Q: A tyrosine flanked by prolines and aliphatic side chains, with acidic residues nearby, marks this site on a halobacterial output domain-containing protein from Natrialbaceae.

The target sequence is: MEPEPRLNATAGSSSPTSVHHDFSGSQTASLAVIETVAAVSRMDPIELPPLYDVINPDALNTLFEPHERRTDSELRIEFSYNGFDIVVREGPEVVVRLED

The starting design, a 94-residue minibinder, is: RRRRRRRRRRRRERLREAEERLRELFRAYQKEIEERLADNEELARRLLSQLLLLFHRFVHEIRRAHGLESPEEVERLFEEEVLAIIEEVLEELQ

Modelled complex:
């Protein structure tokens, strides 16, 4: 069972400013990005622009593979996808910023 | 004598057709996997996730016209990659 995304509320009324999704186990970083953005956008994942347009998914997955030792505990990758600012970082987690 | 314009229009139409056929094929696989693996959600999720990445790669390549020749060839190549994914995932579950 995959963890569900969490919403962070801003100071002010009830609109969240970001969505956080922890990913682990069998979900790769690239799939976590695609599925989280699809959910936030309320779009079918096959209707999103190809992730390959903005980042190399194989490289992203390799960077966030589980491993016994990690020498860089501050790994953080940022890019834009489908109109959102995306952060993938140690946790591991995907953060999608809701700028609207 | 605007043969170049007509060939560009035909190429664009073939690329659109290839993308449409690919979406139909993905939906067919998605339905089949969800039905046949209803009692193994982890395996279904793994397969569908990898197929989703494959779909994104193929649409990216279609739109850039990287050596893709026809809608029929796109379908054949996609299905070949789907079978490879299924085999690889099943090997990893041993």
């Amino acid at each position: 069972m995959e963890p569900e995304p969490r919403l962070n509320a801003t100071a002010g009324s009830s609109s969240p400013t970001s969505v956080h999704h922890d990913f682990s186990g069998s979900q790769t970083a690239s799939l976590a990005v695609i599925e989280t953005v699809a959910a936030v956008s309320r779009m079918d994942p096959i209707e999103l622009p190809p992730l390959y347009d903005v980042i190399n998914p194989d490289a992203l997955n390799t960077l966030f593979e589980p491993h016994e030792r990690r020498t860089d505990s501050e790994l953080r990758i940022e890019f834009s996808y489908n109109g959102f600012d995306i952060v993938v970082r140690e946790g591991p987690e995907v953060v999608v910023r809701l700028e609207d | 004598r605007r043969r170049r314009r007509r060939r560009r229009r035909r190429r664009r139409e073939r690329l659109r057709e290839a993308e449409e056929r690919l979406r139909e094929l993905f939906r067919a696989y998605q339905k089949e996997i969800e039905e046949r693996l209803a009692d193994n959600e982890e395996l279904a999720r793994r397969l569908l996730s990898q197929l989703l990445l494959l779909f994104h790669r193929f649409v990216h390549e279609i739109r850039r016209a990287h050596g893709l020749e026809s809608p029929e060839e796109v379908e054949r190549l996609f299905e070949e990659e789907v079978l490879a994914i299924i085999e690889e995932v099943l090997e990893e579950l041993q």

How do they meet?

A: The binder's first helix sets Arg23, Phe26 and Arg27 against target Ile46, joined by Phe55 from the second helix. Along that second helix, Ser49, Leu52 and Leu53 cover target Leu31, while His56, Arg57, Val59 and His60 gather around target Pro50 and Tyr52. Binder His56 also hydrogen-bonds to the backbone of target Pro45 and Leu51. Every structure here, and every gain, loss or tie, is computed rather than measured. Each round is compared with the parent, the best design up to that point.

Q: What does the binder change p.Arg23Tyr do?

A: Predicted binding is essentially unchanged. The arginine hydrogen-bonds to the backbone of target Ile46, whereas tyrosine rests against that residue. One contact may compensate for the other. The parent stays.

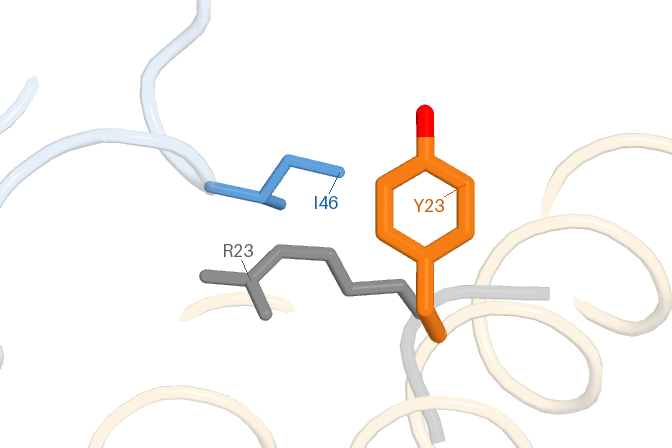
The change p.Arg23Tyr beside target Ile46, with the old side chain gray, the new one orange and the target's residues blue. The close-ups each come from a single predicted structure, whose polar contacts are dashed; some don't hold up in repeat predictions, and the text doesn't count them.

Q: What about p.Arg46Ala, p.Ser49Glu and p.Phe55Met together, all in the second helix?

A: The set is predicted to be harmless, but brings no gain and is not kept. Binder position 46 has no lasting contact either way. Glu49 still meets target Leu31, though its negative charge lies near target Glu35. Met55 only grazes target Ile46, which binder Leu52 now reaches, perhaps making up for the missing ring.

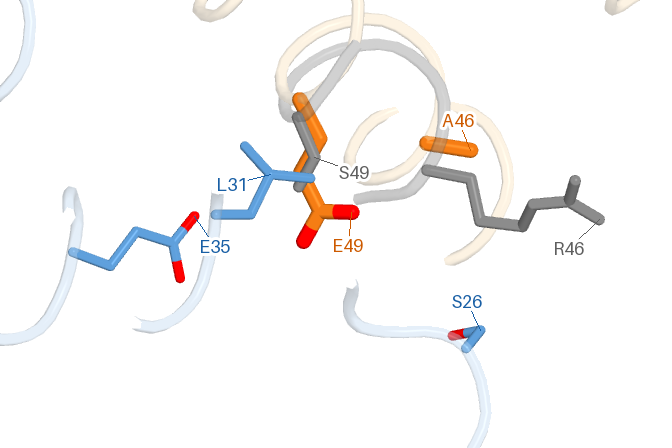
The changes p.Ser49Glu and p.Arg46Ala, with target Ser26, Leu31 and Glu35.

Q: And p.Leu53Asn?

A: Predicted binding is reduced. Leucine lies against target Ser30 and Leu31; asparagine hydrogen-bonds to Ser30 but leaves Leu31, and binder His56 loses contact with target Tyr52. The polar bond apparently does not repay the lost nonpolar packing, so leucine stays.

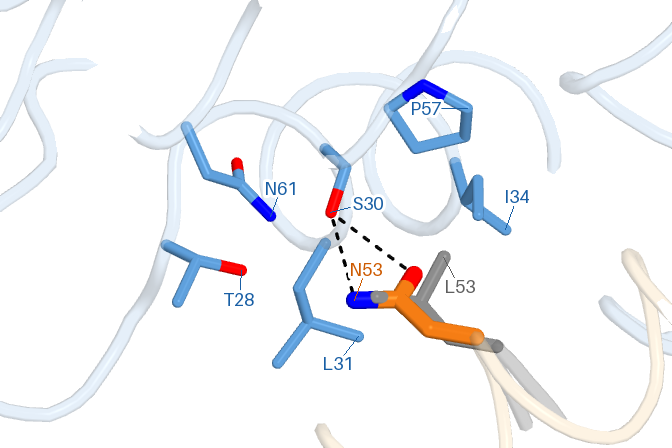
The change p.Leu53Asn among target Ser30, Leu31 and Ile34.

Q: How does p.Arg57Tyr fare?

A: It is predicted to be helpful, and this variant becomes the parent. Both side chains lean on target Tyr52, but an aromatic ring may offer a better and less flexible partner than arginine. In the new parent, binder Leu53 also sits differently, against target Tyr52 and Pro57.

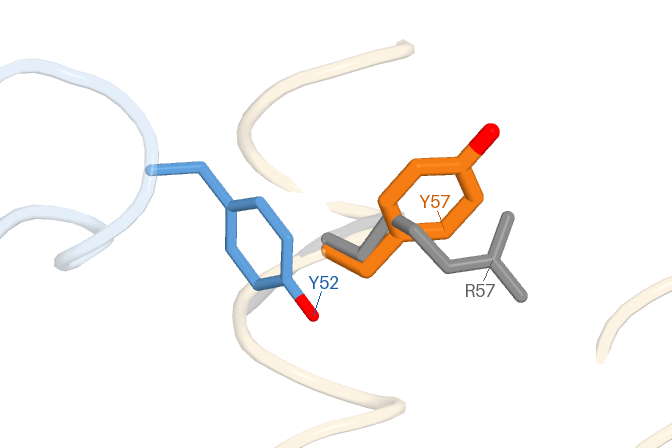
The change p.Arg57Tyr next to target Tyr52.

Q: What comes of combining p.Leu52Ile, p.Leu53Phe and p.His56Arg?

A: The combination is computed to be strongly unfavorable and is dropped. Binder Ile52 holds target Pro45 but not Ile34, and Phe53 meets target Leu31 instead of Tyr52 and Pro57. Arg56 hydrogen-bonds to target Tyr81 and the backbone of Pro45, Leu48 and Pro49, yet gives up histidine's bond to Leu51 and its fit against Pro50 and Tyr52.

Elsewhere, binder Arg27 and Ser49 gain polar contacts, while Arg23 leaves target Ile46 and Ser49 leaves target Leu31. Lost packing may outweigh the new bonds, but no single change can be blamed.

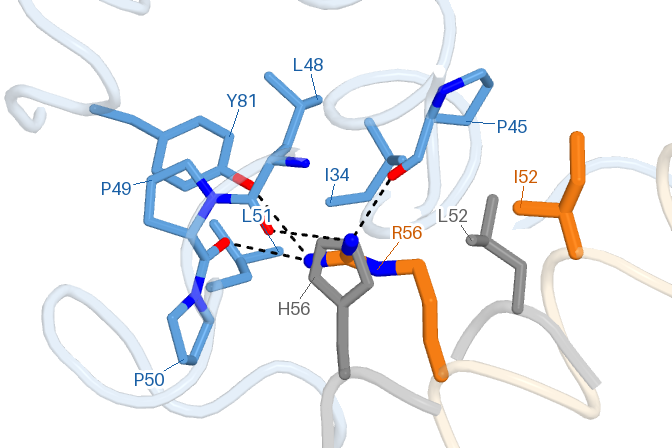
The changes p.His56Arg and p.Leu52Ile, with target Ile34, Pro45, Pro50 and Tyr81.

Q: Farther along the second helix, what does p.Arg63Gly do?

A: Its computed effect is neutral, and the parent stands. Arginine only brushes target Pro50 and Asp53, and glycine makes no lasting contact, so there seems little to lose at this edge.

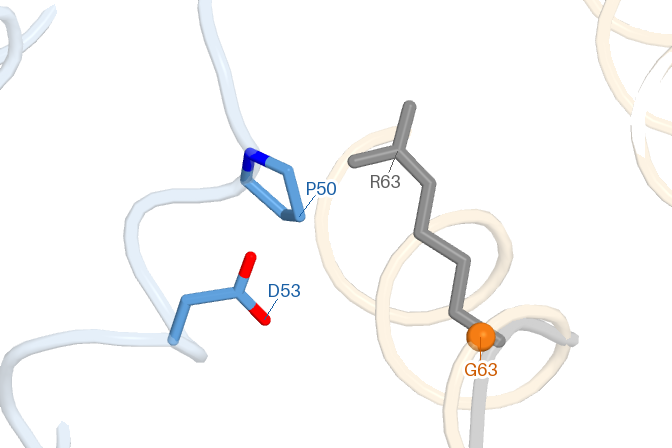
The change p.Arg63Gly near target Pro50 and Asp53.

Q: What happens with p.Leu53Arg?

A: The variant is much less likely to bind, by the model. Leucine's packing against target Tyr52 and Pro57 gives way to a glancing contact with target Leu31, which binder Ser49 no longer covers. A long, charged side chain probably suits this largely nonpolar patch poorly.

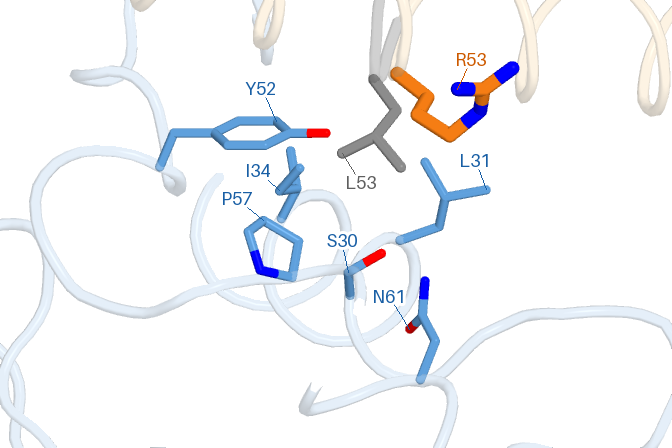
The change p.Leu53Arg among target Leu31, Tyr52 and Pro57.

Q: And p.His60Tyr?

A: Predicted binding stays about level, so the parent keeps histidine. Both rings lie against target Pro50 and Tyr52. Tyrosine replaces the hydrogen bond to target Asp53 with close packing, and binder Arg23 loses its bond to the backbone of target Ile46. Histidine's bond therefore looks dispensable when another ring fills the space.

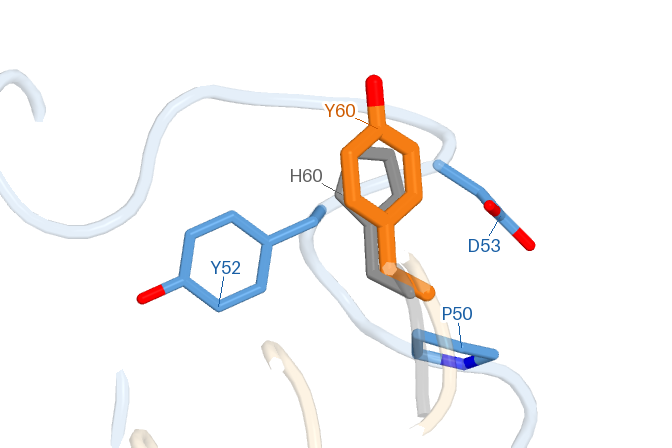
The change p.His60Tyr facing target Pro50, Tyr52 and Asp53.

Q: How does the round with p.Arg45Leu, p.Leu52Thr and p.Phe55Trp turn out?

A: It is predicted to be harmful. Binder position 45 stays clear of the target. Trp55 keeps the contact with target Ile46 and hydrogen-bonds to its backbone, as binder Arg23 loses its own bond there. Thr52 scarcely reaches target Ile34 and Pro45, which leucine covers. That smaller, more polar side chain is a plausible cause, though the round does not isolate it.

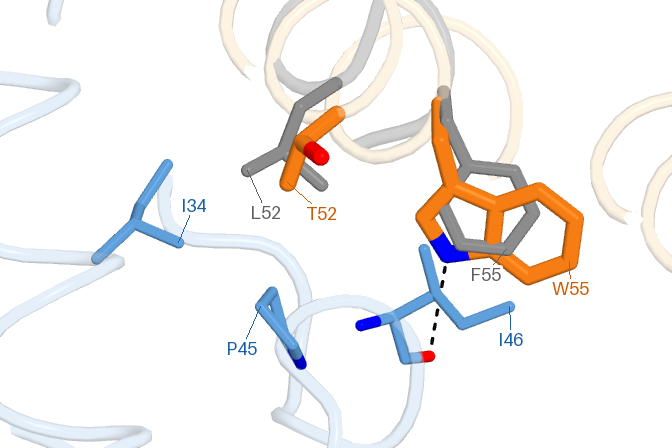
The changes p.Leu52Thr and p.Phe55Trp, with target Ile34, Pro45 and Ile46.

Q: What does p.His60Leu do?

A: Predicted binding is sharply reduced. Leucine still meets target Tyr52 but loses Pro50 and the hydrogen bond to Asp53. New packing by binder Leu52, Leu53 and Arg63 does not rescue it. Since tyrosine is tolerated here, the position seems to need a flat ring with a polar edge that can span this part of the target.

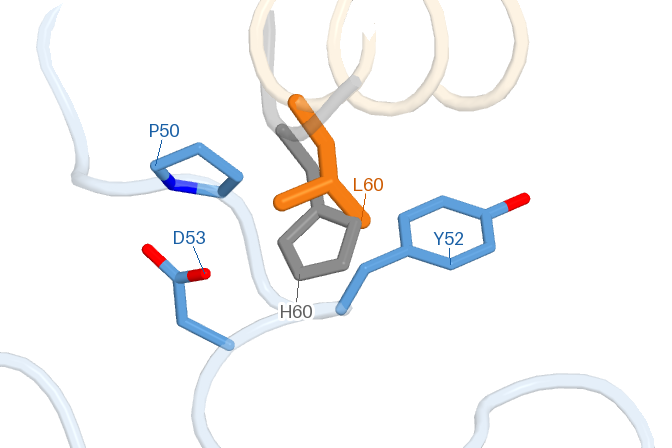
The change p.His60Leu beside target Pro50, Tyr52 and Asp53.

Q: What about p.Arg27Asn, p.Leu53Val and p.His56Tyr?

A: Together they are computed to be highly unfavorable, and the binder cannot be placed reliably on the target. In the parent, Arg27 touches target Ile46 and forms a salt bridge with Glu47, Leu53 covers target Tyr52 and Pro57, and His56 bonds to the target backbone. All of that is put at risk, but there are no trustworthy new contacts to show which change matters.

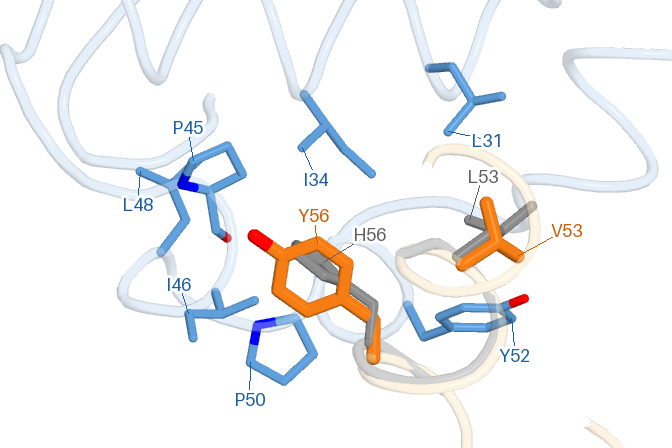
The changes p.His56Tyr and p.Leu53Val, laid onto the parent's pose near target Leu31, Pro45, Pro50 and Tyr52.

Q: And p.Leu53Tyr by itself?

A: It is predicted to be very harmful. Tyrosine keeps target Pro57 and hydrogen-bonds to target Tyr52 and Asp58, while binder Arg63 gains contacts with target Pro50 and Asp53. However, neither the new residue nor binder His56 now packs against Tyr52, and binder Ser49 leaves target Leu31. The bulky ring may push its neighbors out of place.

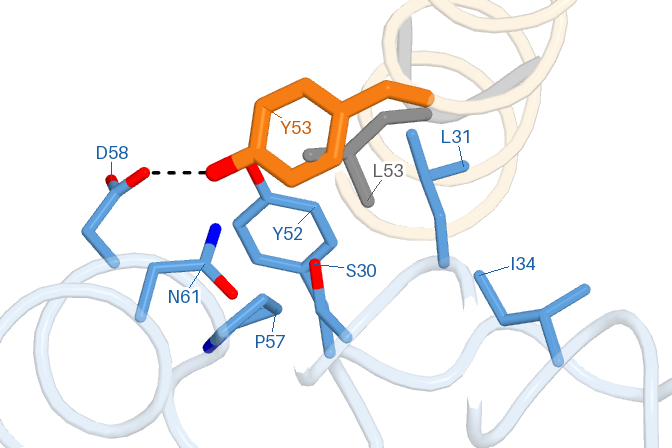
The change p.Leu53Tyr among target Leu31, Tyr52, Pro57 and Asp58.

Q: What follows from p.Phe26Ala, p.Leu52Phe and p.His60Met?

A: By the model, this variant is far less likely to bind, and no dependable arrangement of the complex emerges. The changes remove a ring from beside target Ile46, add bulk where leucine meets target Ile34 and Pro45, and replace the histidine bonded to target Asp53. Any of them could contribute.

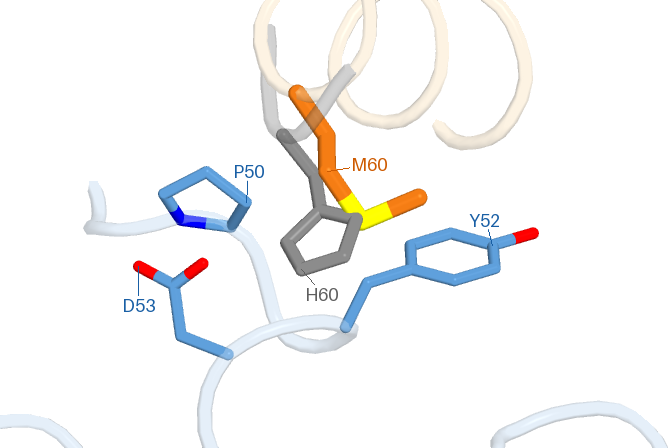
The change p.His60Met, laid onto the parent's pose with target Pro50, Tyr52 and Asp53.

Q: How do p.Arg23Gln, p.Leu52Ile and p.His60Tyr fare together?

A: Predicted binding is improved, and all three join Tyr57 in a new parent. Gln23 rests on target Ile46 without arginine's backbone bond. Ile52 keeps target Pro45 and trades Ile34 for Leu31. Tyr60 spans target Pro50, Tyr52 and Asp53, without histidine's hydrogen bond. Binder Arg27 also gains a salt bridge to target Asp44, and binder Leu53 adds target Leu31.

Fuller coverage of Leu31 may help. Since p.His60Tyr alone is neutral, the gain presumably involves the other changes or the combination.

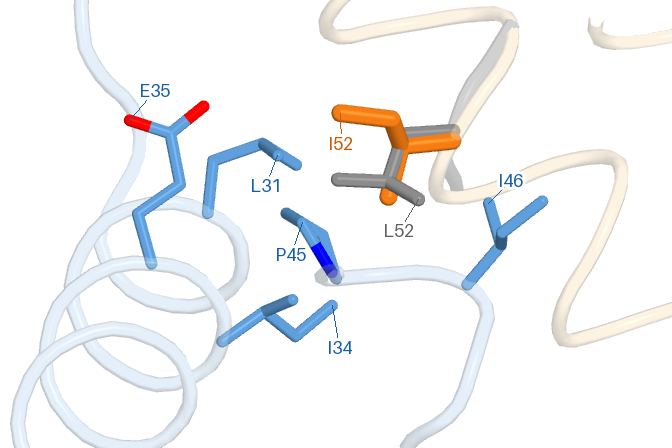
The change p.Leu52Ile among target Leu31, Ile34 and Pro45.

Q: From that parent, what do p.Arg45His, p.Phe55Ala and p.Tyr60Ile do?

A: They greatly reduce predicted binding. Binder Arg45 forms a salt bridge with target Glu35 in this parent, and histidine offers only faint contacts in its place. Ala55 hardly reaches target Ile46, and Ile60 keeps target Pro50 and Tyr52 but loses Asp53. Binder Arg27 also slips off Ile46, and Leu53 trades target Tyr52 for Ser30. The losses are too widespread to assign to one change.

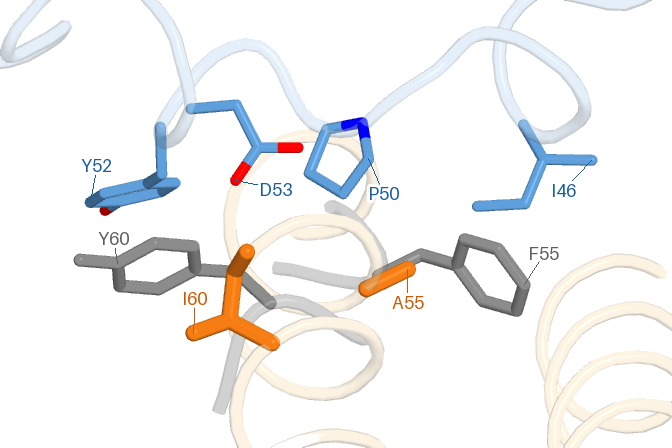
The changes p.Tyr60Ile and p.Phe55Ala, with target Ile46, Pro50, Tyr52 and Asp53.

Q: And p.Ile52Met, p.Tyr60Ile and p.Arg63Trp?

A: This set is computed to be strongly unfavorable, leaving the binder's placement uncertain. It replaces the isoleucine against target Leu31 and Pro45, removes the ring spanning target Pro50 to Asp53, and puts a large ring where arginine only skims Pro50. The result fits a need for a ring at binder position 60, without proving it.

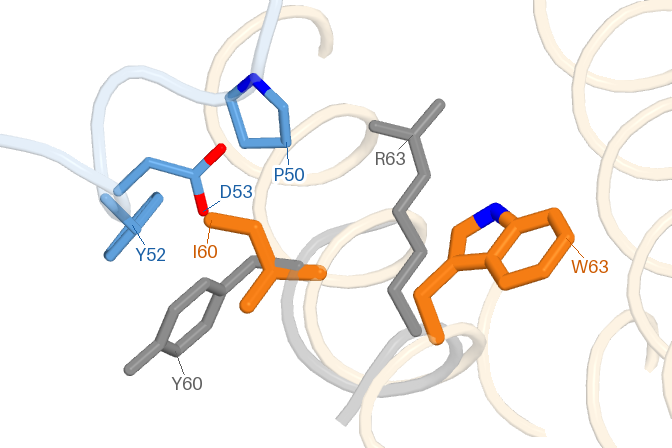
The changes p.Tyr60Ile and p.Arg63Trp, laid onto the parent's pose near target Pro50, Tyr52 and Asp53.

Q: What does p.Glu42Pro do?

A: It is predicted to be harmless, though it is not carried forward. Neither residue has a stable contact with the target. Proline often disrupts helices, but it may be tolerated here because it lies near the start of the second one.

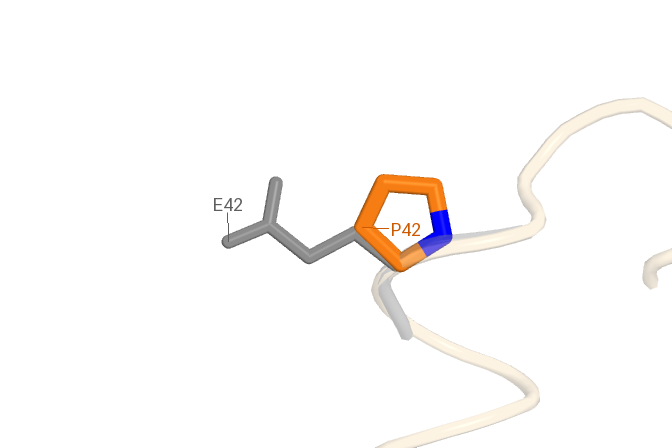
The change p.Glu42Pro, with no target residue close enough to be drawn.

Q: And p.Leu53Gln?

A: Predicted binding is reduced, so leucine stays. Glutamine still lies against target Leu31 and Tyr52 and hydrogen-bonds to target Ser30, Tyr52 and Asp58, but loses Pro57. Burying an amide means stripping water from it, and the new bonds may not cover that cost.

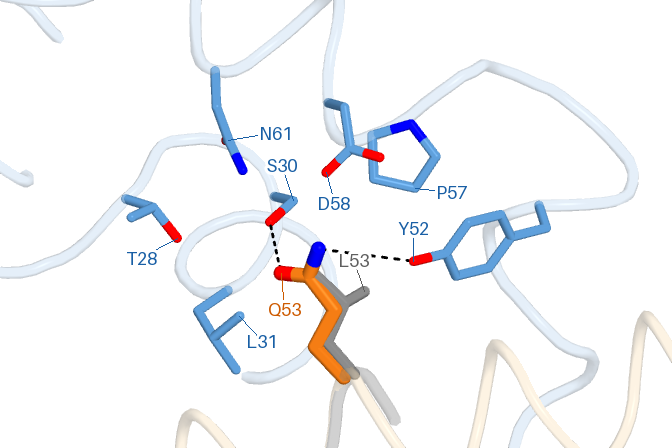
The change p.Leu53Gln among target Ser30, Leu31, Tyr52, Pro57 and Asp58.

Q: Which design is best overall?

A: The one carrying p.Arg23Gln, p.Leu52Ile, p.Arg57Tyr and p.His60Tyr. Its predicted binding is improved over the start, and its interface is modelled with confidence.

Its sequence is: RRRRRRRRRRRRERLREAEERLQELFRAYQKEIEERLADNEELARRLLSQLILLFHYFVYEIRRAHGLESPEEVERLFEEEVLAIIEEVLEELQ

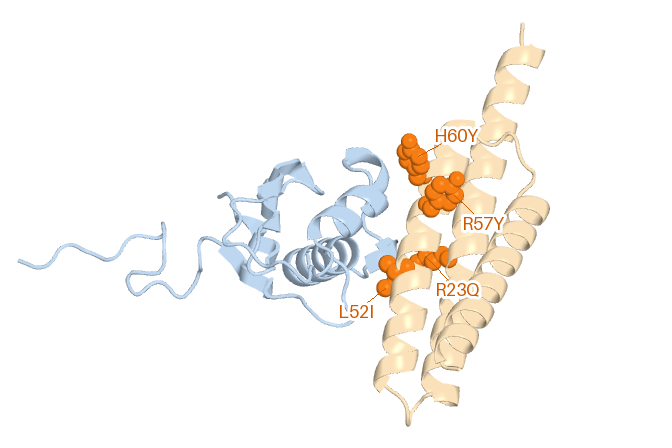
The whole final complex, with the target pale blue, the binder pale orange and the side chains that differ from the start as orange spheres.

Q: What does this target want from a binder?

A: The predictions favor a closely fitted, mostly nonpolar face on the second helix. At binder position 53 they favor leucine, against target Leu31, Tyr52 and Pro57, over asparagine, glutamine, arginine and tyrosine. They favor isoleucine or leucine at 52 beside target Pro45, tyrosine at 57 against target Tyr52, and tyrosine or histidine at 60, reaching from target Pro50 to Asp53.

Binder His56, bonded to the target backbone, looks worth keeping, although it is replaced only alongside other changes. Binder positions 23, 26, 27 and 55 surround target Ile46, with some latitude at 23 and 55, while Arg27 and Arg45 pair with target Asp44 and Glu35. Binder positions 42 and 63 appear to contribute little.

The predictions disfavor polar, charged or oversized side chains at 53, aliphatic ones at 60, and extra hydrogen bonds gained at the expense of central packing.